Side-chain swaps in a minibinder against a NarL/FixJ response regulator

The target is a DNA-binding response regulator of the NarL/FixJ family from Micromonosporaceae.

Target sequence: MPGLTIAIVDGHAVFRTAVAAYLESKGIEVAVNVATGDELLAGMRAHPVDIAVVDVRLTPDSDEGGIELARTVKREFPEAAILILSAYTATDQAIRLISDFEQSIGYLRKDEVDVDDLGVQLTRLVAGQQVLGRSFVDRLLRPTIRESALTSLTRQEREVLRLIAQGYSNAGIGGALSLAERTVEDHVRRIFTKLNITSEGAAPTNKRVLAVLTWLRENSPD

Starting binder sequence: MSEKEIKEELAMEILEIFAQEYIEAKKELKKAEKEFKKLAKEGDGKKNLEVAMKAIDEVDKKRKNVSDLMAKFPILHERFEEILEANQ

The predicted pose of the binder on its target:
């Protein structure tokens, strides 16, 4: 890992400081350490690097600005390797980027980074290999024909969810469907279970809201 | 009330929740910054990087929840900015 020169772009100064300190302790030079894509490109023109480490979200307003930046970097600096770091599973745009530039490009979720292995993975990127996290490989090998979350619901459960999305209380749903309120409560509980709303760390008070969001997503024309 | 109006009202309620989760994640990142200074004094660069990645990961995940909602309901943009302003 000695002799590698890195550029880093990430909107979070604490991350840039921590990763630069760690990599420099391993003999890797951080020649460019910036917050914006424009700064990265200017820095790389002034200081040739072996690898650009690019965060997918560069500003709060752009979910995938880092993917667009990475594409620009590969076109302007074709000899540079790219490592994309992200908080989320790869989007279709990220998959296309990796497919378009078959070598010296990587994608890791930040929660998949094994800090002990980071130096070795950077060396593999420079050597022309791809570095892909487990979640990316799973996404790539199993392209989604995802079942709608709503297909697991019975017809009556869908009707209860529709009334929830229209703002009805459990009592109001009971009146509309000629069901006892306790029966409505049982349906609501089954809906939450089938939609797997409690598994993502959502607060219990938010379960109704998350169920509504699922319905809106599946029933939106767009 | 139309179905569209009902959806937009529910989306406003969802926005309030997601925006507060994002604000709280940013507060936790600030607390983590104080821990970075402590860990740097102790010389544990690996632990510093792990703490930074985790805290930032949460901020970015919570922000994406807001972005995804606002992409479906552009009317929410103004309310989101009001929530951010009120929590400055």
């Amino acid at each position: 890992m000695p002799g590698l020169t890195i550029a880093i772009v990430d909107g979070h100064a604490v991350f840039r400081t921590a990763v630069a300190a760690y990599l420099e302790s391993k003999g890797i030079e951080v020649a460019v350490n910036v917050a914006t894509g424009d700064e990265l490109l200017a820095g790389m023109r002034a200081h040739p690097v072996d690898i650009a480490v690019v965060d997918v979200r560069l500003t709060p307003d752009s979910d995938e600005g880092g993917i667009e930046l990475a594409r620009t970097v590969k076109r302007e600096f074709p000899e540079a390797a790219i490592l994309i770091l992200s908080a989320y599973t790869a989007t279709d745009q990220a998959i296309r980027l990796i497919s378009d530039f078959e070598q010296s490009i990587g994608y890791l979720r930040k929660d998949e980074v094994d800090v002990d292995d980071l130096g070795v993975q950077l060396t593999r990127l420079v050597a022309g290999q791809q570095v892909l996290g487990r979640s990316f490989v799973d996404r790539l090998l199993r392209p989604t024909i995802r079942e709608s979350a709503l297909t697991s619901l019975t017809r009556q459960e869908r009707e209860v969810l529709r009334l929830i999305a229209q703002g009805y209380s459990n009592a109001g749903i009971g009146g509309a469907l000629s069901l006892a309120e306790r029966t409505v409560e049982d349906h609501v509980r089954r809906i939450f279970t089938k939609l797997n709303i409690t598994s993502e760390g959502a607060a219990p008070t938010n379960k109704r809201v998350l169920a509504v969001l699922t319905w809106l997503r599946e029933n939106s024309p767009d | 009330m139309s179905e569209k109006e009902i959806k937009e009202e529910l989306a406003m309620e969802i926005l309030e929740i997601f925006a507060q989760e994002y604000i709280e994640a940013k507060k936790e990142l600030k607390k983590a910054e104080k821990e970075f200074k402590k860990l740097a004094k102790e010389g544990d660069g690996k632990k510093n990087l792990e703490v930074a990645m985790k805290a930032i990961d949460e901020v970015d995940k919570k922000r994406k929840n807001v972005s995804d909602l606002m992409a479906k309901f552009p009317i929410l943009h103004e309310r989101f900015e009001e929530i951010l302003e009120a929590n400055q």

All structures and binding effects here are computed rather than measured, and may be mistaken.

The first variant, Lys72Arg in binder helix 2, is predicted to be neutral. The lysine rests against target Arg217, while arginine adds hydrogen bonds to target Ser220 and the backbone of Leu216 and Arg217. It also brings like charges together, which may cancel the gain. The starting sequence remains the working design.

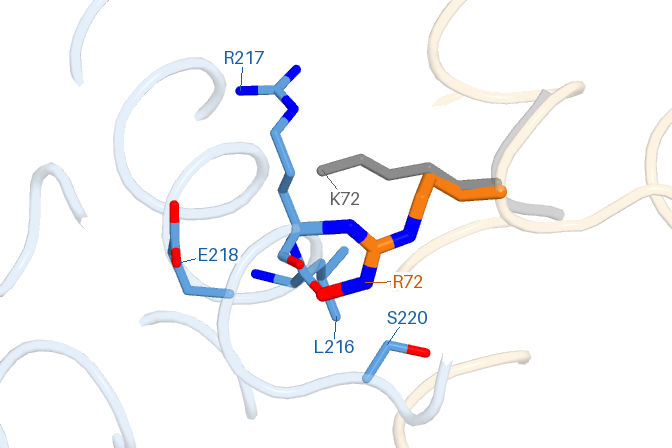
Lys72Arg, with the old side chain in gray, the new one in orange, and target Leu216, Arg217, Glu218 and Ser220 in blue. Dashes in these pictures mark polar contacts in a single prediction; the discussion ignores those that don't recur across predictions.

Lys61Ile, also in helix 2, makes little difference in silico. Isoleucine keeps the contact with target Ala87 but gives up both a salt bridge to target Asp111 and an unfavorable approach to target Arg109. Those changes plausibly offset each other, and the lysine stays.

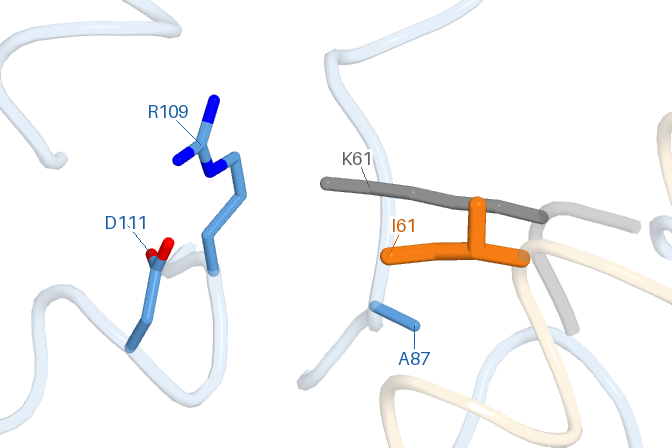
Lys61Ile beside target Ala87, Arg109 and Asp111.

With Ile56Thr in helix 2, the modelled interface improves greatly. Isoleucine touches target His12, Val14 and Phe15, whereas the smaller, more polar threonine touches only His12. Nearby, binder Ala52 now meets target Val14 and binder Met53 meets target Lys110, although binder Asp60 loses its salt bridge to that lysine. Less bulk may let the helix settle more closely against the target. Thr56 enters the working design.

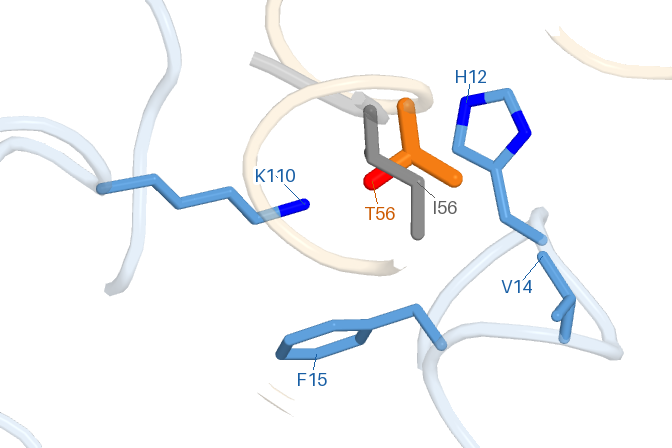
Ile56Thr among target His12, Val14, Phe15 and Lys110.

A variant combining Thr56Ile, Arg63Leu, Lys64Glu and Phe80Met underperforms the working design in silico. The binder shifts, and Ile56 lies against target His12, Phe15 and Lys110. Leu63 cannot make the arginine's salt bridge to target Asp61 or its hydrogen bond to the backbone of target Pro60. Glu64 loses contact with target Asp63, and Met80 in helix 3 only grazes Pro60. Restoring isoleucine is a likely contributor, given the preceding result, but the effects are not separated here. None of the swaps is kept.

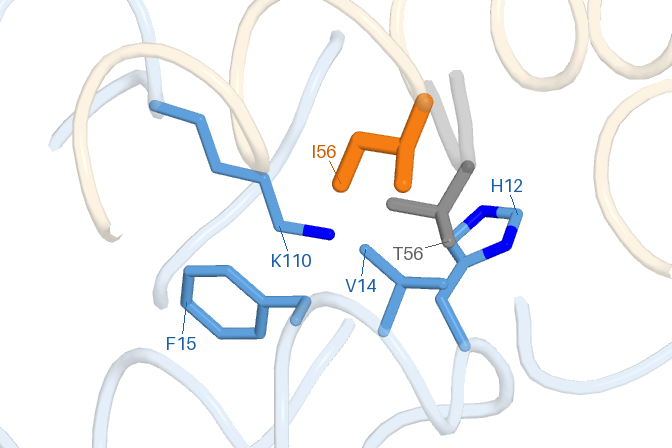
Thr56Ile with target His12, Val14, Phe15 and Lys110.

Arg63Lys in helix 2 is expected to leave affinity about the same. Lysine keeps a positive charge next to target Arg57 and drops the polar links to target Pro60 and Asp61, suggesting that those links contribute little overall. The working design retains arginine.

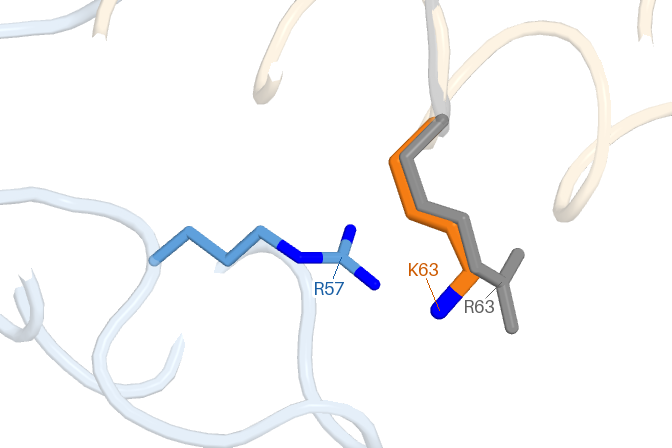
Arg63Lys near target Arg57, with the old binder laid onto the new pose.

Lys61Arg performs on a par with the working design in silico. Arginine preserves the salt bridge to target Asp111 while losing the lysine's proximity to target Ala87 and Arg109. This exchange of one positive side chain for another is not adopted.

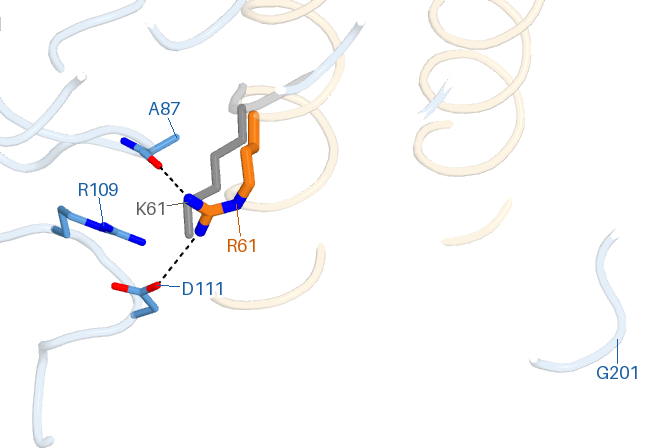
Lys61Arg with target Ala87, Arg109, Asp111 and Gly201.

Lys72Asp is predicted to be beneficial. In the working design, the lysine only brushes target Leu216, Arg217 and Ser220, and the aspartate makes no persistent contact in this model, so direct contacts do not explain the gain. A negative charge probably suits the surroundings of Arg217 better, which would also fit the lack of benefit from arginine here. Asp72 is carried forward.

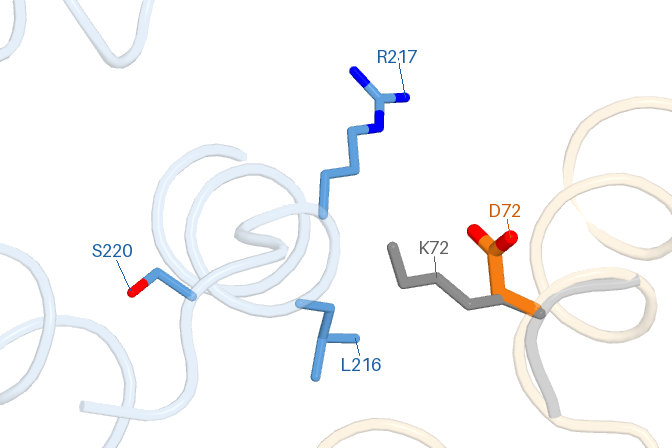
Lys72Asp near target Leu216, Arg217 and Ser220.

When Glu3Ala, Tyr22Ala, Glu33Gln and Lys64Met are made together, the modelled interface deteriorates. The alanines in helix 1 remove a contact with target Trp215 and a faint one with target Pro60, respectively. Gln33 still meets target Val14, while Met64 keeps target Tyr88 but loses target Asp63. The binder also moves, rearranging the contacts along helix 1. No single swap can be blamed, and all are set aside.

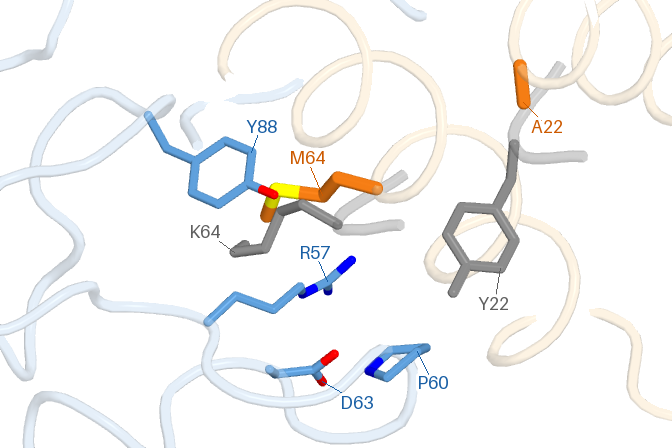
Lys64Met and Tyr22Ala with target Arg57, Pro60, Asp63 and Tyr88.

Phe36Tyr in helix 1 is predicted to have no appreciable effect. Tyrosine extends the ring's reach from target Val14 to Thr17 and Ala18. Elsewhere, binder Val59 loses touch with target His12 and binder Ser67 loses its hydrogen bond to target Asp63, perhaps evening the balance. The working design is unchanged.

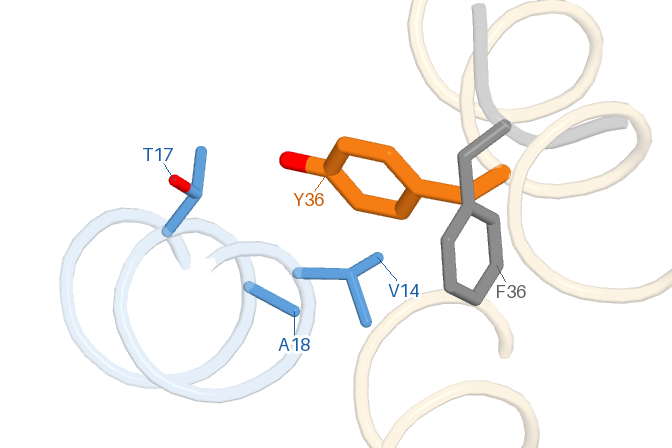
Phe36Tyr beside target Val14, Thr17 and Ala18.

Ile17Gly, Met53Phe, Lys61Tyr and Lys64Tyr together are expected to reduce affinity sharply. Gly17 removes a light contact with target Val209, and glycine tends to destabilize helices. Phe53 keeps the methionine's target partners, Phe15, Lys110 and Val113, and adds Val115, but neighboring binder Leu49 loses Phe15. Tyr61 forfeits the salt bridge to target Asp111, and Tyr64 loses target Asp63. A looser helix 1 or crowding by rigid rings could be responsible, though neither is tested separately. The variant is dropped.

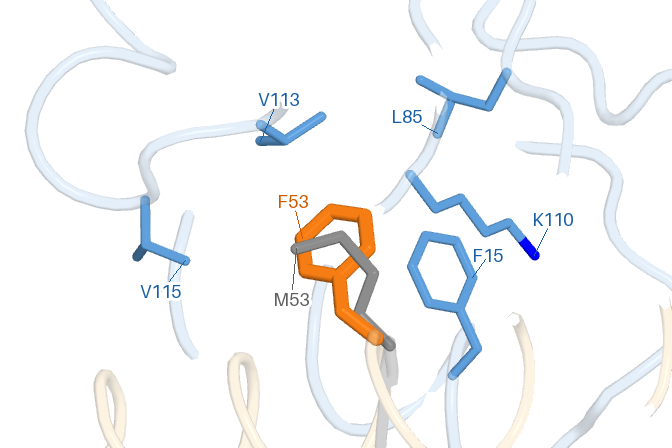
Met53Phe among target Phe15, Leu85, Lys110, Val113 and Val115.

The combination of Phe36Tyr, Gly45Leu, Asn48Gly and Asp57Met outperforms the working design in silico. Early in helix 2, Gly45 scarcely reaches target Tyr22, whereas leucine lies against both that ring and target Ala21. Binder Asp57 sits near the like charge of target Asp111. Methionine removes that repulsion and fits against target Ala87, Arg109, Lys110 and Asp111, although binder Lys61 loses its salt bridge there. Tyr36 again reaches target Thr17 and Ala18, and position 48 stays in marginal contact with Ala18. Since Phe36Tyr alone is neutral, Leu45 and Met57 are plausible sources of the gain, but neither is isolated. All four swaps join the working design.

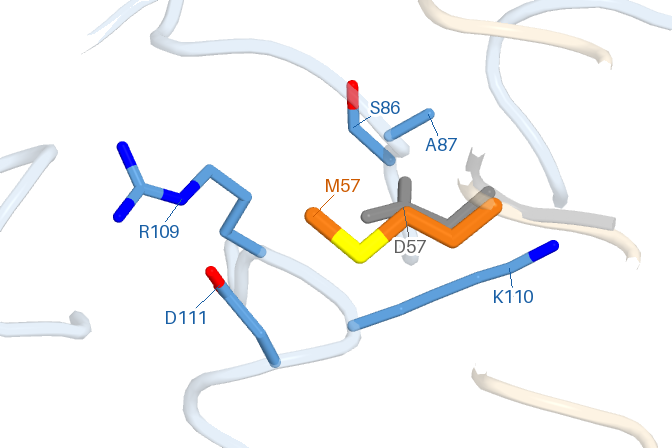
Asp57Met with target Ser86, Ala87, Arg109, Lys110 and Asp111.

Lys7Val in helix 1 leaves the modelled interface about as good as before. Valine keeps target Leu216 but loses the lysine's packing and backbone hydrogen bond with target Trp215. Small adjustments, including a contact between binder Ile14 and target Val209, may compensate. Lys7 stays.

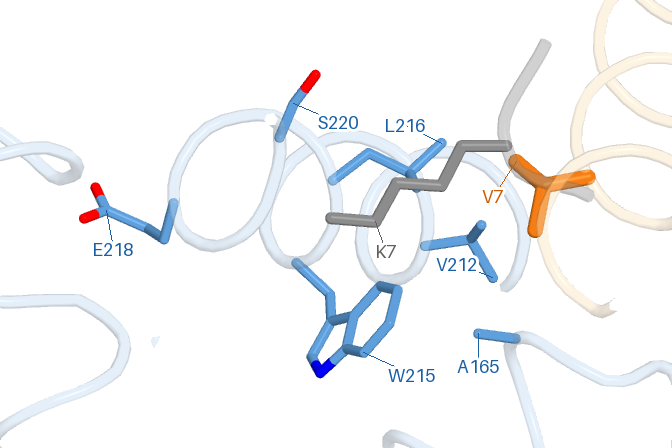
Lys7Val with target residues including Ala165, Val212, Trp215 and Leu216.

For Leu45Trp, the prediction is neutral. Tryptophan covers target Ala21 and Tyr22, as leucine does, and extends to target Ser25. Leucine seems to provide whatever useful packing this patch offers, and it is retained.

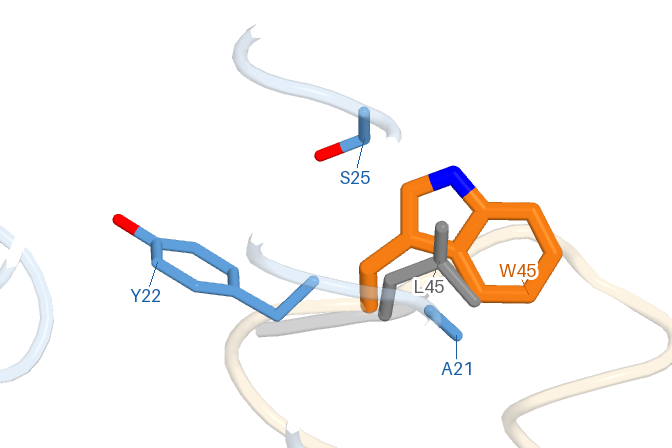
Leu45Trp beside target Ala21, Tyr22 and Ser25.

A variant with Ile14Leu, Ile23Val, Lys61Ile and Lys62Arg roughly matches the working design in silico. Leu14 preserves the hydrophobic contact with target Leu213, and position 23 remains off the interface. Ile61 trades the lysine's packing against target Ala87 and Ala202 for glancing contact with Ala87 and Tyr88, while Arg62 just reaches target Ala203. The swaps are mostly conservative or peripheral, which may explain the tolerance. None is kept.

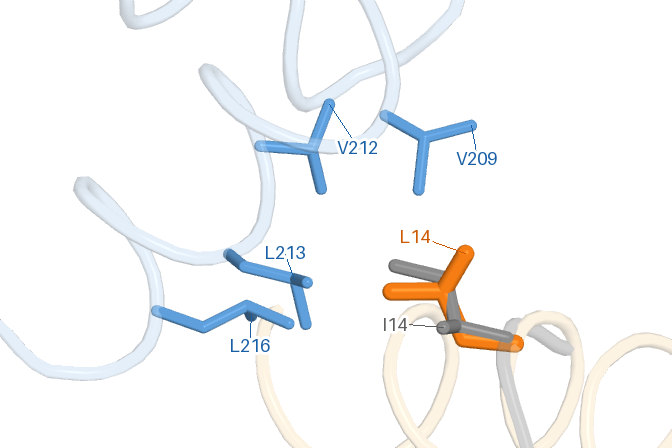
Ile14Leu among target Val209, Val212, Leu213 and Leu216.

Leu49Arg, Glu50Met, Lys62Glu and Leu69Arg, all in helix 2, are together predicted to be strongly deleterious. Leu49 normally nestles among target Phe15, Ala18, Val19, Tyr22 and Val115, whereas the other replaced residues touch the target lightly at most. After the swaps, none of these positions holds a steady contact, the binder is displaced, and helix 1 loses contacts with target Gln166 and Trp215. The cost of burying a charged arginine in the hydrophobic site of Leu49 is the likeliest cause, though the other swaps may contribute. The working design stands.

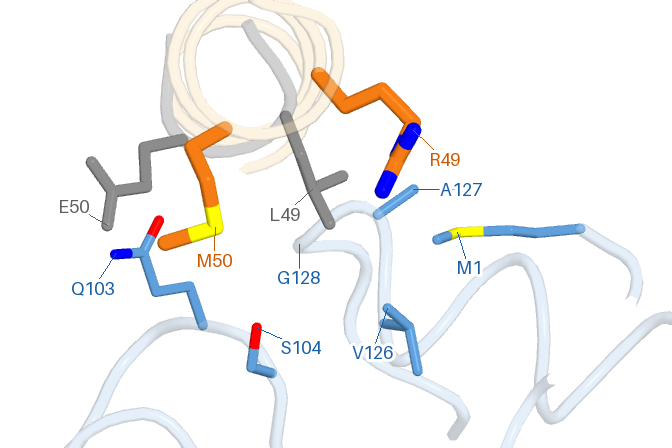
Leu49Arg and Glu50Met with target Met1, Gln103, Ser104 and Val126 to Gly128, with the old binder laid onto the new pose.

Arg63Tyr is expected neither to enhance nor to reduce affinity appreciably. Tyrosine still lies against target Arg57 and Pro60. It sheds the salt bridge to target Asp61 and the backbone hydrogen bond to Pro60, but also the repulsion from Arg57, in what may be an even trade. Arg63 is retained.

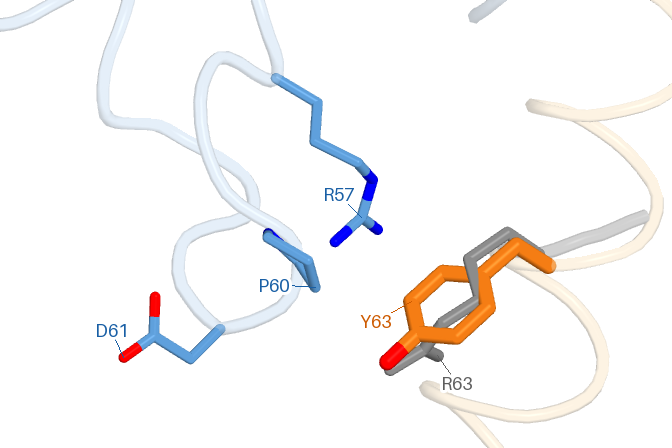
Arg63Tyr beside target Arg57, Pro60 and Asp61.

The best design overall carries Phe36Tyr, Gly45Leu, Asn48Gly, Ile56Thr, Asp57Met and Lys72Asp. It far outperforms the starting binder in silico, and its interface is predicted with confidence.

Final binder sequence: MSEKEIKEELAMEILEIFAQEYIEAKKELKKAEKEYKKLAKEGDLKKGLEVAMKATMEVDKKRKNVSDLMADFPILHERFEEILEANQ

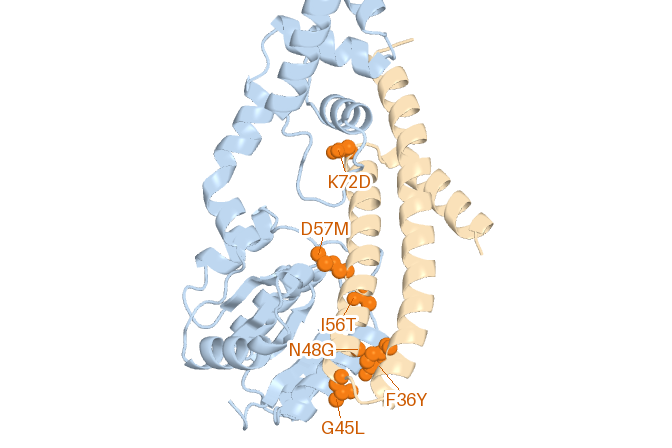
The whole final complex, with the target in pale blue, the binder in pale orange, and side chains that differ from the start as orange spheres.

The predictions favor a binder whose helix 2 presents a largely hydrophobic face. Leu49 occupies the site formed by target Phe15, Ala18, Val19, Tyr22 and Val115, and Met53 covers target Phe15 and Val113. Flanking them are Leu45 against target Tyr22 and an uncharged Met57 beside target Asp111, both supported only as part of a group. In binder helix 1, Leu10, Ile14 and Phe18 supply nonpolar packing around target Leu213 and Leu216, and either phenylalanine or tyrosine at position 36 covers target Val14.

The clearest individual preferences in the models are for a small threonine at binder position 56, next to target His12, and for aspartate at 72, which forms a salt bridge with target Arg217 in the final complex. Binder positions 7, 61 and 63 tolerate the single swaps tried, and extra contacts alone do not guarantee a predicted gain. The predictions argue against isoleucine at 56 and positive charge at 72. More tentatively, because the evidence comes from combined swaps, they disfavor a charge at 49, glycine at 17, added aromatic bulk at 53, 61 and 64, and trimming positions 3 and 22 to alanine.